# Substitutions in an antibody Fv directed at a DUF2158 protein

The target is a DUF2158 domain-containing protein from Bacteroidota.

Target sequence: MQYKAGDKVQLISGGPEMTVKGVLGTDELTKMENFALRNSGGSDGDVYCQWFNGTKLEGGVFKPKMLKKLE

Starting Fv, with heavy (HC) and light (LC) chains each numbered sequentially: VH: EVQLVESGGGLVKPGGSLKLSCAASGFNFEYFSMSWVRQSPEKRLEWVATIEPFDDEPYYPDSVKGRFTISRDNAKNTLYLQMSSLRSDDTAIYYCTRYDHILRGLDYWGQGTILTVSS VL: DIVVTQSPKFMSTSAGDRVSITCKARQDYFSFENWYQQKPGQSPKLLIYRTSNRYTGVPDRFTGSGSGTDFTLTISSVQSEDVADYFCQQLKQGRFTFGAGTKLELK

Here is the predicted structure of the unmutated complex.
Amino acid sequence: MQYKAGDKVQLISGGPEMTVKGVLGTDELTKMENFALRNSGGSDGDVYCQWFNGTKLEGGVFKPKMLKKLE
Amino acid sequence: EVQLVESGGGLVKPGGSLKLSCAASGFNFEYFSMSWVRQSPEKRLEWVATIEPFDDEPYYPDSVKGRFTISRDNAKNTLYLQMSSLRSDDTAIYYCTRYDHILRGLDYWGQGTILTVSS
Amino acid sequence: DIVVTQSPKFMSTSAGDRVSITCKARQDYFSFENWYQQKPGQSPKLLIYRTSNRYTGVPDRFTGSGSGTDFTLTISSVQSEDVADYFCQQLKQGRFTFGAGTKLELK
């Protein structure tokens, strides 16, 4: 399953609906974003997603195997 | 409602083996990463194994790699830790834990089972 | 080789006091710290996740903060039920590293 920026996703285990910002190691993410995510433990091919926790925007990287597309 | 119940601890001599079990209930076990964390008599916490869902990819620190094997049986909702070549510094309470990928933390812990390695 | 240094090891305080526990990571990665509380005779419980987020049911007197290599757990007004061991924890590249713990006691 291929993910791209703008996709709506959710962890298969449950949790909030998330939006894909981009795939780590691609030009969907800026050089600074790729650098920061690699330093935070991301691997190329991981999917960077964002979601709201209340009013706070949060983000994380997830292995593709753990996600499902919505709609 | 989430419950994790460990069993299988006991007294073992150095060089021995023991298999721990953790019965899980109250959640879709097969969708979660699961971990074992131990607590020494000095109260130090140490992560010892994680198993990821779907492909069962395991992860270990160097302190136990090659001696411990994490596994799971999704049909029985049970997590396992096979331990071999046990040493006195493996003496600890062993906790079964669930990893939450959103929280990036261990959000549920069992009561623990005690392993004592002593001659 | 210790990756995370937690201090103090012991803390004796009075009810109502403000206390802080610190953790220092060895390396400045864009990382975060979790905090766990372990009351006497109990298993650890998640208290703060990803530096500053309170887990469900955690009173607002518990505050996590920090960035880079320095992280702090603050209890704004210590209560008797806060007597516990506190552990910070770093997650990096799938590896969990715990601080040595802080024992909080009341005078």

All structures and effects described here are computed predictions, and none comes from a laboratory measurement.

## LC F30L

LC F30L, in CDR-L1, leaves predicted affinity essentially unchanged. The phenylalanine rests against A36 and N39 in a target helix, whereas the smaller leucine makes no lasting contact. The ring appears to contribute little in this setting, and the starting design remains the reference, the best design so far.

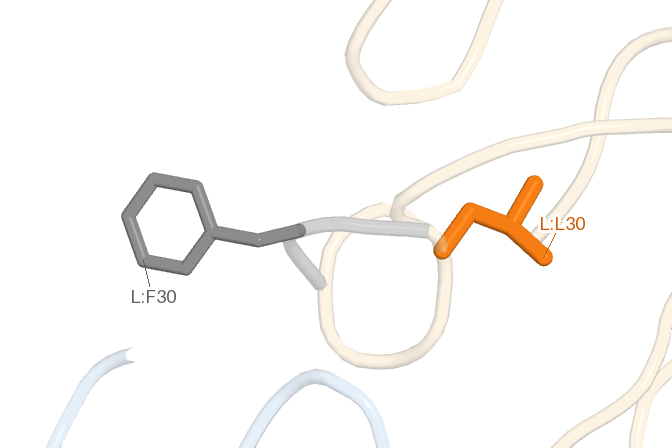
LC F30L with the old binder overlaid on the new pose, old side chain gray and new orange; target residues, blue in these close-ups, are too distant to be drawn. In every panel, a dashed line is a polar contact in that particular model; the text goes by what most predictions agree on, which may be fewer bonds.

## HC S33R/Y59F

With HC S33R/Y59F, the predicted effect is neutral. HC S33 only grazes target M66, and arginine finds no regular partner. Removing the HC Y59 hydroxyl eliminates a hydrogen bond to target K63, while HC E52 loses its salt bridges to target K63 and K65 and its contact with M66. A new hydrogen bond from LC Q93 to the target G41 backbone may partly compensate. Neither substitution is kept.

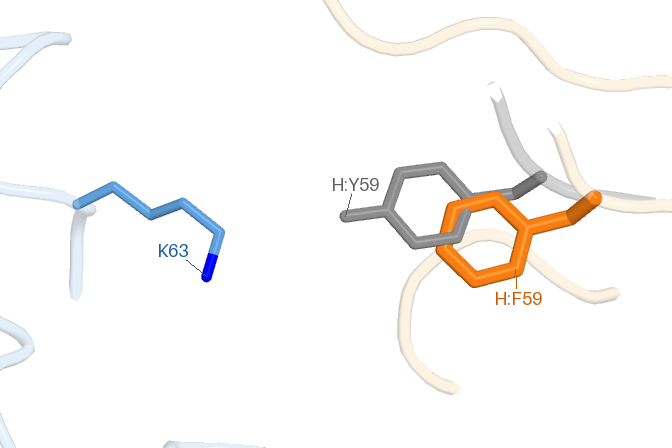
HC Y59F beside target K63.

## LC Y29D/F30L/Q93K

The variant LC Y29D/F30L/Q93K is about as good a predicted binder as the reference. Replacing the CDR-L1 aromatics reduces their packing against target A36 and N39 to glancing contact. In CDR-L3, lysine lies against target G41 as glutamine does, without forming a salt bridge. The combination is tolerated but is not carried forward.

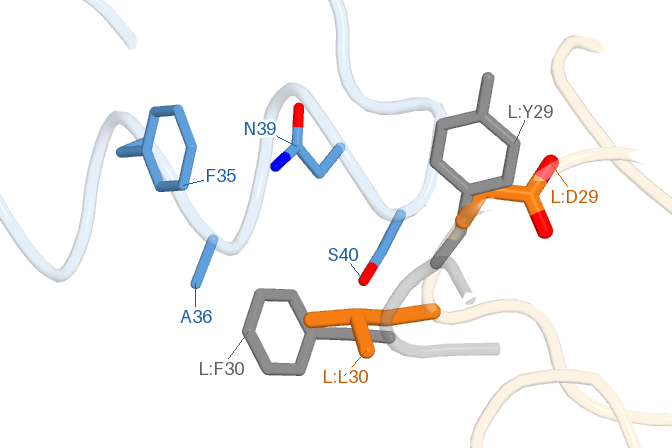
LC F30L and Y29D with target F35, A36, N39 and S40.

## HC Y31I/D55Y with LC Y49S

Predicted affinity decreases sharply when HC Y31I/D55Y is combined with LC Y49S. In the reference, HC Y31 covers target I12 and S13, HC D55 pairs with target K65, and the framework residue LC Y49 brushes target N53. The variant cannot be placed reliably on the target. Losing two rings and a charge pair could be responsible, but the individual effects cannot be separated.

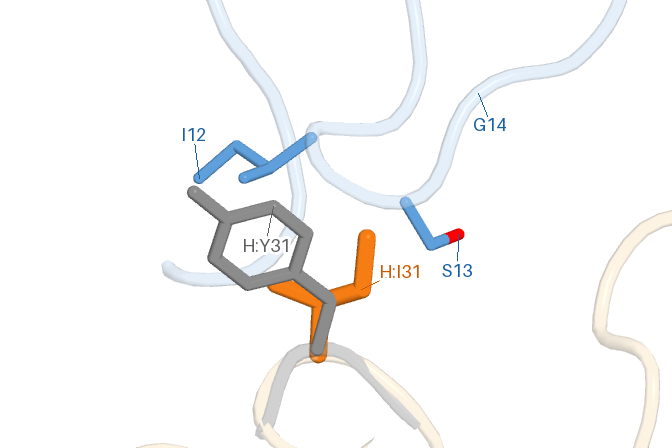
HC Y31I near target I12, S13 and G14, with the variant overlaid on the earlier pose.

## HC Y59R

HC Y59R has no appreciable predicted effect. Arginine gives up the tyrosine's hydrogen bond to target K63, and HC E52 again loses its salt bridges and its contact with target M66. The contacts do not explain why these losses cost so little. The reference is unchanged.

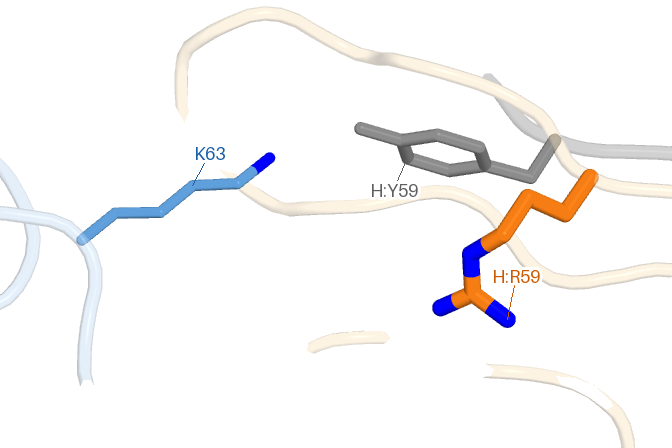
HC Y59R beside target K63.

## HC R104G

For HC R104G, in CDR-H3, the predicted effect is positive. Neither residue contacts the target consistently, so the benefit is probably indirect: removing a long, charged side chain may let the chains settle differently. LC Y29 gains contact with target A36, and LC F30 with target L37 and Y48. Meanwhile, HC I102 loses contact with target F62, and the salt bridge from LC R50 to target E58 disappears. This variant becomes the reference.

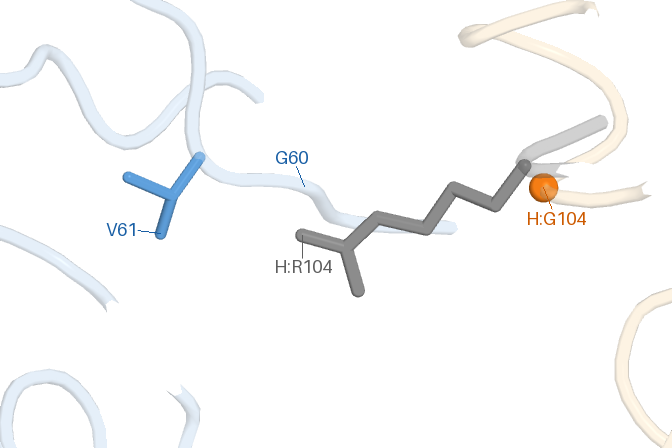
HC R104G with target G60 and V61.

## HC F54E with LC R50L/N53S

HC F54E together with LC R50L/N53S gives a much poorer predicted binder. In the reference, HC F54 lies against target I12 and K65. Within CDR-L2, LC R50 rests on target W51 and hydrogen-bonds to the G59 backbone, while LC N53 hydrogen-bonds to target N53, K56 and E58. The variant has no dependable pose, plausibly because two separate patches are disturbed at once.

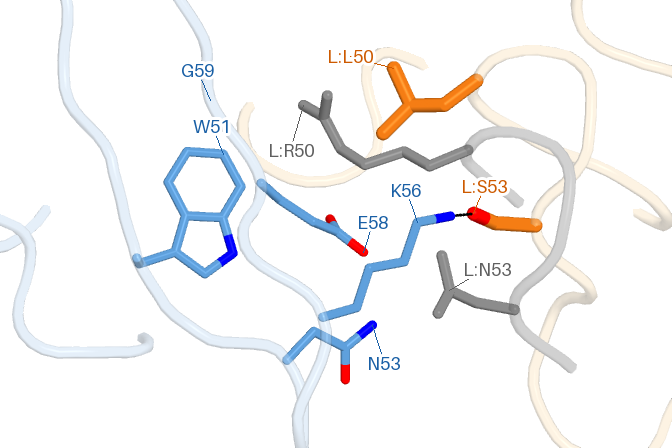
LC N53S and R50L with target W51, N53, K56, E58 and G59.

## HC F54A with LC Y49R

The predicted effect of HC F54A with LC Y49R is strongly negative. Alanine removes the ring that meets target I12 and K65, and arginine introduces a charge where LC Y49 skims target N53. The binding geometry becomes uncertain. Both residue positions also change in earlier variants with large losses, so neither can be singled out here.

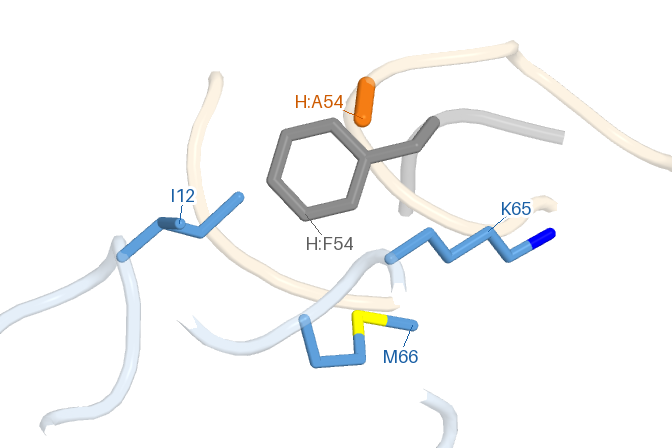
HC F54A with target I12, K65 and M66.

## LC Y29A

Predicted affinity holds steady with LC Y29A. The tyrosine's contacts with target E33 and A36 vanish, while HC I102 picks up contacts with target M18 and F62. Either that gain offsets the loss or this CDR-L1 ring matters little. The reference keeps its tyrosine.

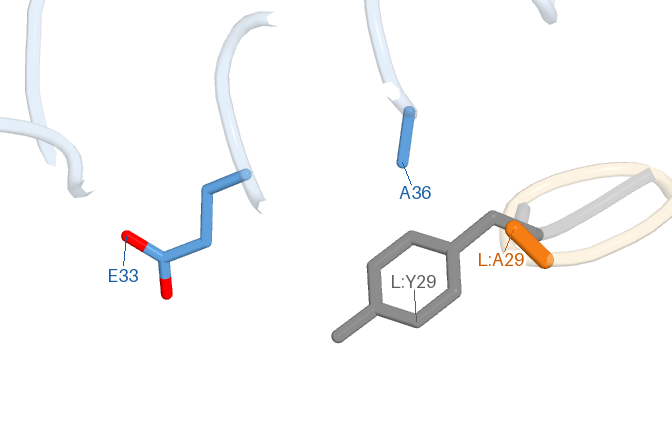
LC Y29A with target E33 and A36.

## HC I102V

HC I102V yields an equivalent predicted binder. Valine is one carbon smaller but reaches the same nonpolar target residues, L11, P16 and W51. This patch appears to accept either branched hydrophobic side chain, and isoleucine stays in the reference.

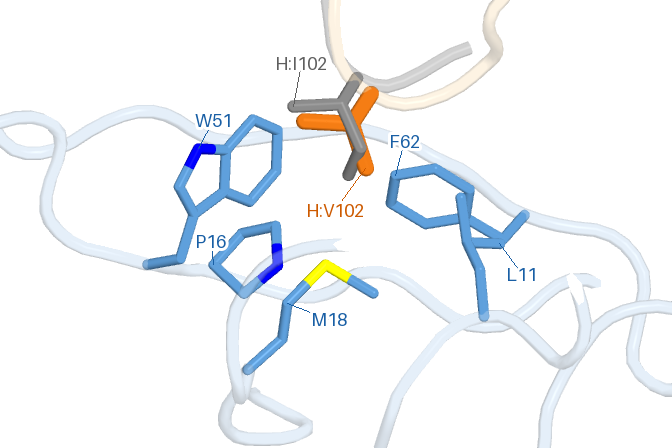
HC I102V with target L11, P16, M18, W51 and F62.

## HC E52D with LC D28T/Q93H

Combining HC E52D with LC D28T/Q93H increases predicted affinity. The shorter HC D52 keeps the salt bridge to target K63 but no longer packs against K63 and M66. Nearby, HC D56 now forms salt bridges with both target K63 and K65.

LC T28 gives up a hydrogen bond to target S40, and LC H93 stays against target G41 without the glutamine's hydrogen bonds to N39 and S40. Better charge pairing in CDR-H2 may outweigh these losses, although no single substitution can be credited. All three enter the reference.

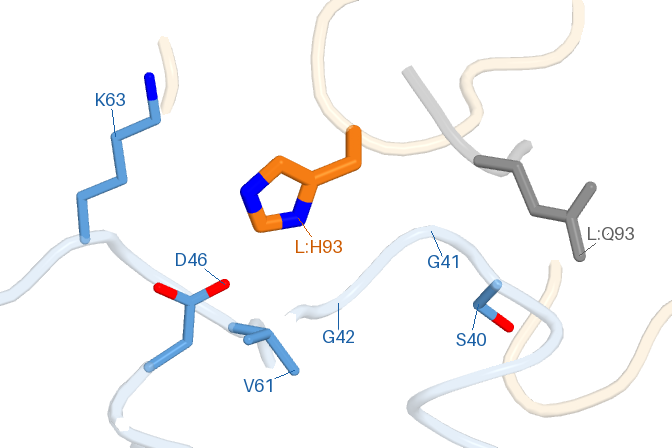
LC Q93H with target S40, G41, G42, D46, V61 and K63, the old binder overlaid on the new pose.

## HC D56A

HC D56A decreases predicted affinity. The aspartate bridges target K63 and K65, whereas alanine has neither charge nor any persistent contact. This single substitution supports the inference that the lysine pair rewards an acidic partner here. The aspartate is retained.

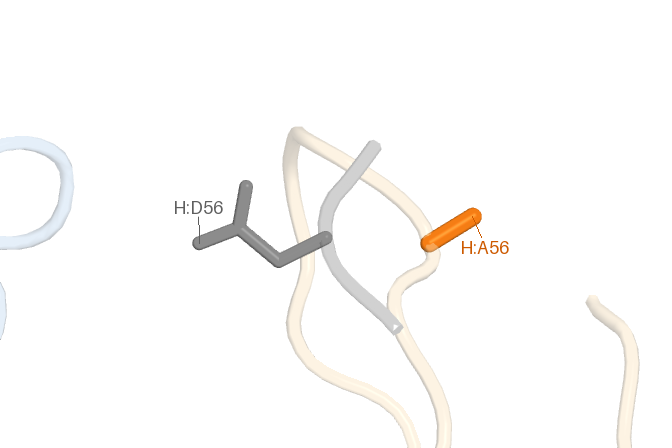
HC D56A, the old binder overlaid on the new pose, with no target residue near enough to be drawn.

## LC R50L

On its own, LC R50L has a large negative predicted effect. The arginine lies along target W51 and E58 and hydrogen-bonds to the G59 backbone; with leucine, no reliable pose emerges. Leucine offers nonpolar surface but lacks arginine's reach, charge and side-chain hydrogen-bond donors, a combination that seems to suit this target strand. The substitution could by itself account for the earlier loss with HC F54E and LC R50L/N53S.

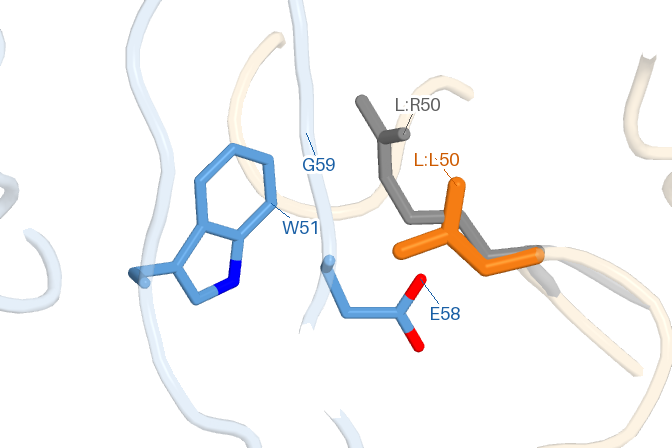
LC R50L with target W51, E58 and G59, the variant overlaid on the earlier pose.

## HC D56L

The HC D56L variant is a poorer predicted binder. Leucine exchanges the salt bridges for packing against target K63 and M66. HC D55 gains a salt bridge to target K65, but HC F54 loses contact with M66, and LC Y49 and S52 lose hydrogen bonds to the target. Taken with the alanine result, this suggests that position 56 contributes through charge, which nonpolar bulk does not replace.

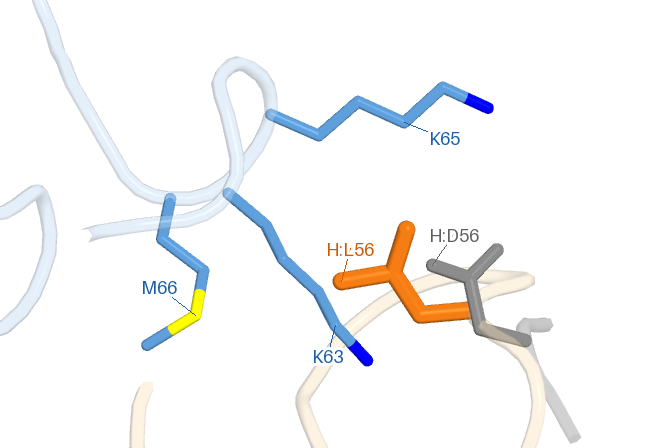
HC D56L with target K63, K65 and M66.

## HC F54E

With HC F54E alone, predicted affinity decreases steeply. Phenylalanine packs against target K65 and M66, while glutamate only grazes K65 and forms no salt bridge. Across the interface, hydrogen bonds from LC Y49, S52 and N53 to the target also disappear, suggesting that the ring steadies the whole pose. Nearby lysines do not make every position suitable for an acid, and phenylalanine stays.

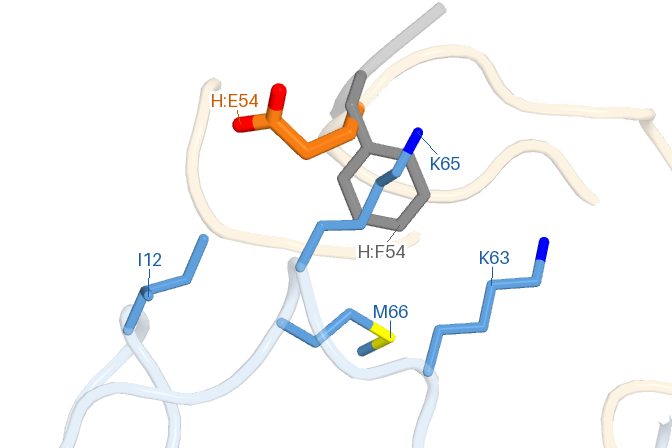
HC F54E with target I12, K63, K65 and M66.

## LC F30L/H93R

LC F30L/H93R produces a better predicted binder. LC L30 keeps the contacts with target L37 and Y48 and trades A36 for G59, while LC Y29 also reaches L37. LC R93 preserves contact with target G41 and adds a salt bridge to D46, though it also lies against the like-charged K63.

The new salt bridge is a plausible source of the gain, since LC F30L was neutral earlier. That test used a different background, however, so the leucine may also contribute. Both substitutions join the reference.

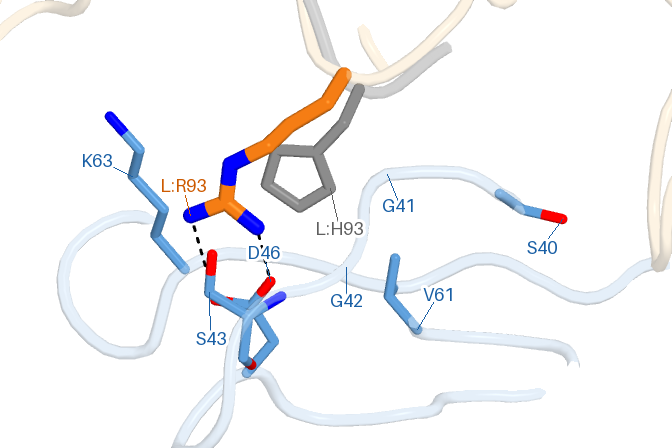
LC H93R with target S40, G41, G42, S43, D46, V61 and K63.

## HC Y31E/F32Y with LC K92Y

The predicted effect is negative for HC Y31E/F32Y with LC K92Y. In CDR-H1, position 31 still meets target I12 and S13, and position 32 still meets S13. LC Y92 keeps the lysine's contact with target S40 but not with G41. Its neighbor LC R93 loses the salt bridge to target D46, and LC R50 loses contact with target E58. These light-chain losses may explain the decline, and the reference stands.

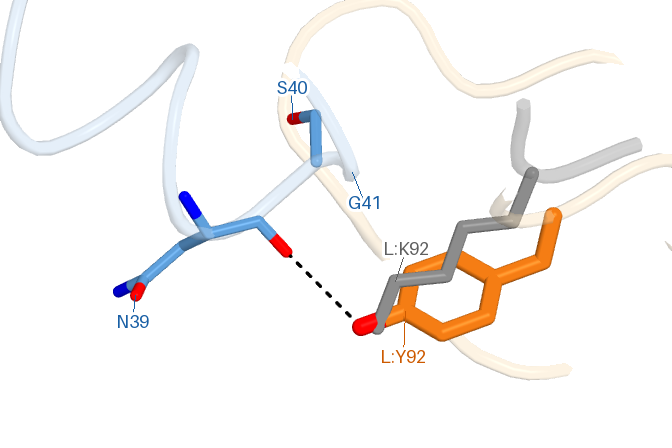
LC K92Y with target N39, S40 and G41.

## HC Y31E

Taken alone, HC Y31E makes little difference to predicted affinity. Glutamate maintains the contacts with target I12 and S13, and LC R93 gains a hydrogen bond to target S43. The preceding decline therefore probably involves HC F32Y, LC K92Y or an interaction among the substitutions. The reference keeps tyrosine.

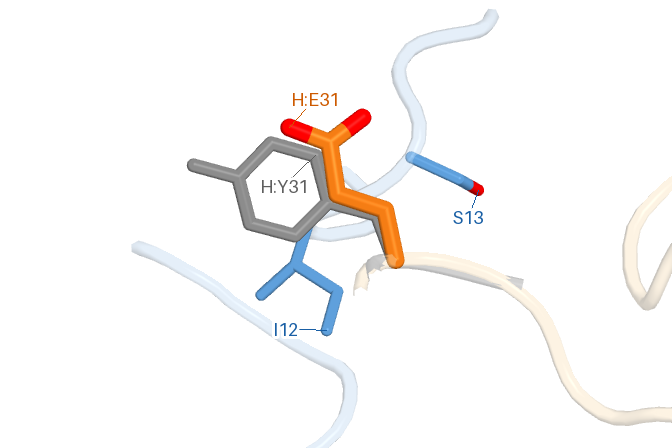
HC Y31E with target I12 and S13.

## The final design

The best design carries HC E52D/R104G and LC D28T/F30L/Q93R. It is a far better predicted binder than the starting Fv, and its interface is modelled with confidence.

Final sequences: VH: EVQLVESGGGLVKPGGSLKLSCAASGFNFEYFSMSWVRQSPEKRLEWVATIDPFDDEPYYPDSVKGRFTISRDNAKNTLYLQMSSLRSDDTAIYYCTRYDHILGGLDYWGQGTILTVSS VL: DIVVTQSPKFMSTSAGDRVSITCKARQTYLSFENWYQQKPGQSPKLLIYRTSNRYTGVPDRFTGSGSGTDFTLTISSVQSEDVADYFCQQLKRGRFTFGAGTKLELK

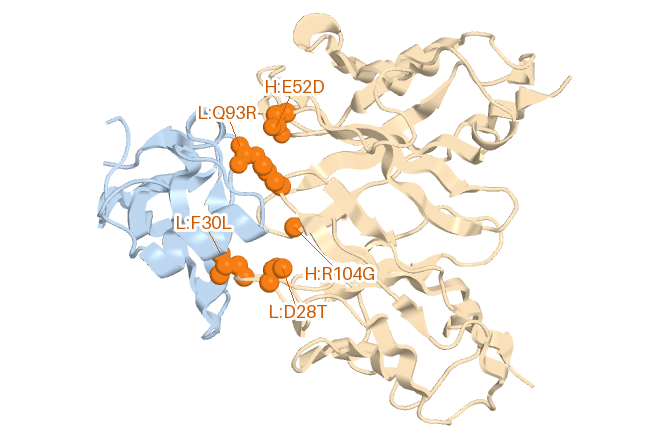
The whole final complex, target pale blue and binder pale orange, with side chains that differ from the start as orange spheres.

## What the target asks of a binder

At target K63, K65 and M66, the predictions favor acidic and nonpolar side chains in distinct places. HC D56 pairs with both lysines, HC D52 pairs with K63, and HC F54 supplies an aromatic surface. Alanine or leucine at HC 56 and glutamate at HC 54 are best avoided.

At target W51 and E58, they favor the long, basic LC R50, with leucine strongly disfavored. LC Y49, S52 and N53 add hydrogen bonds around it, although their separate value is untested. Arginine at LC 93 reaches target D46 and belongs to a favorable pair of substitutions.

Isoleucine or valine at HC 102 suits the nonpolar patch of target L11, P16 and W51. Glycine is favored over arginine at HC 104, apparently for indirect reasons. HC 31, HC 59, LC 29 and LC 30 each tolerate at least one replacement, so a modelled contact does not by itself make a residue essential.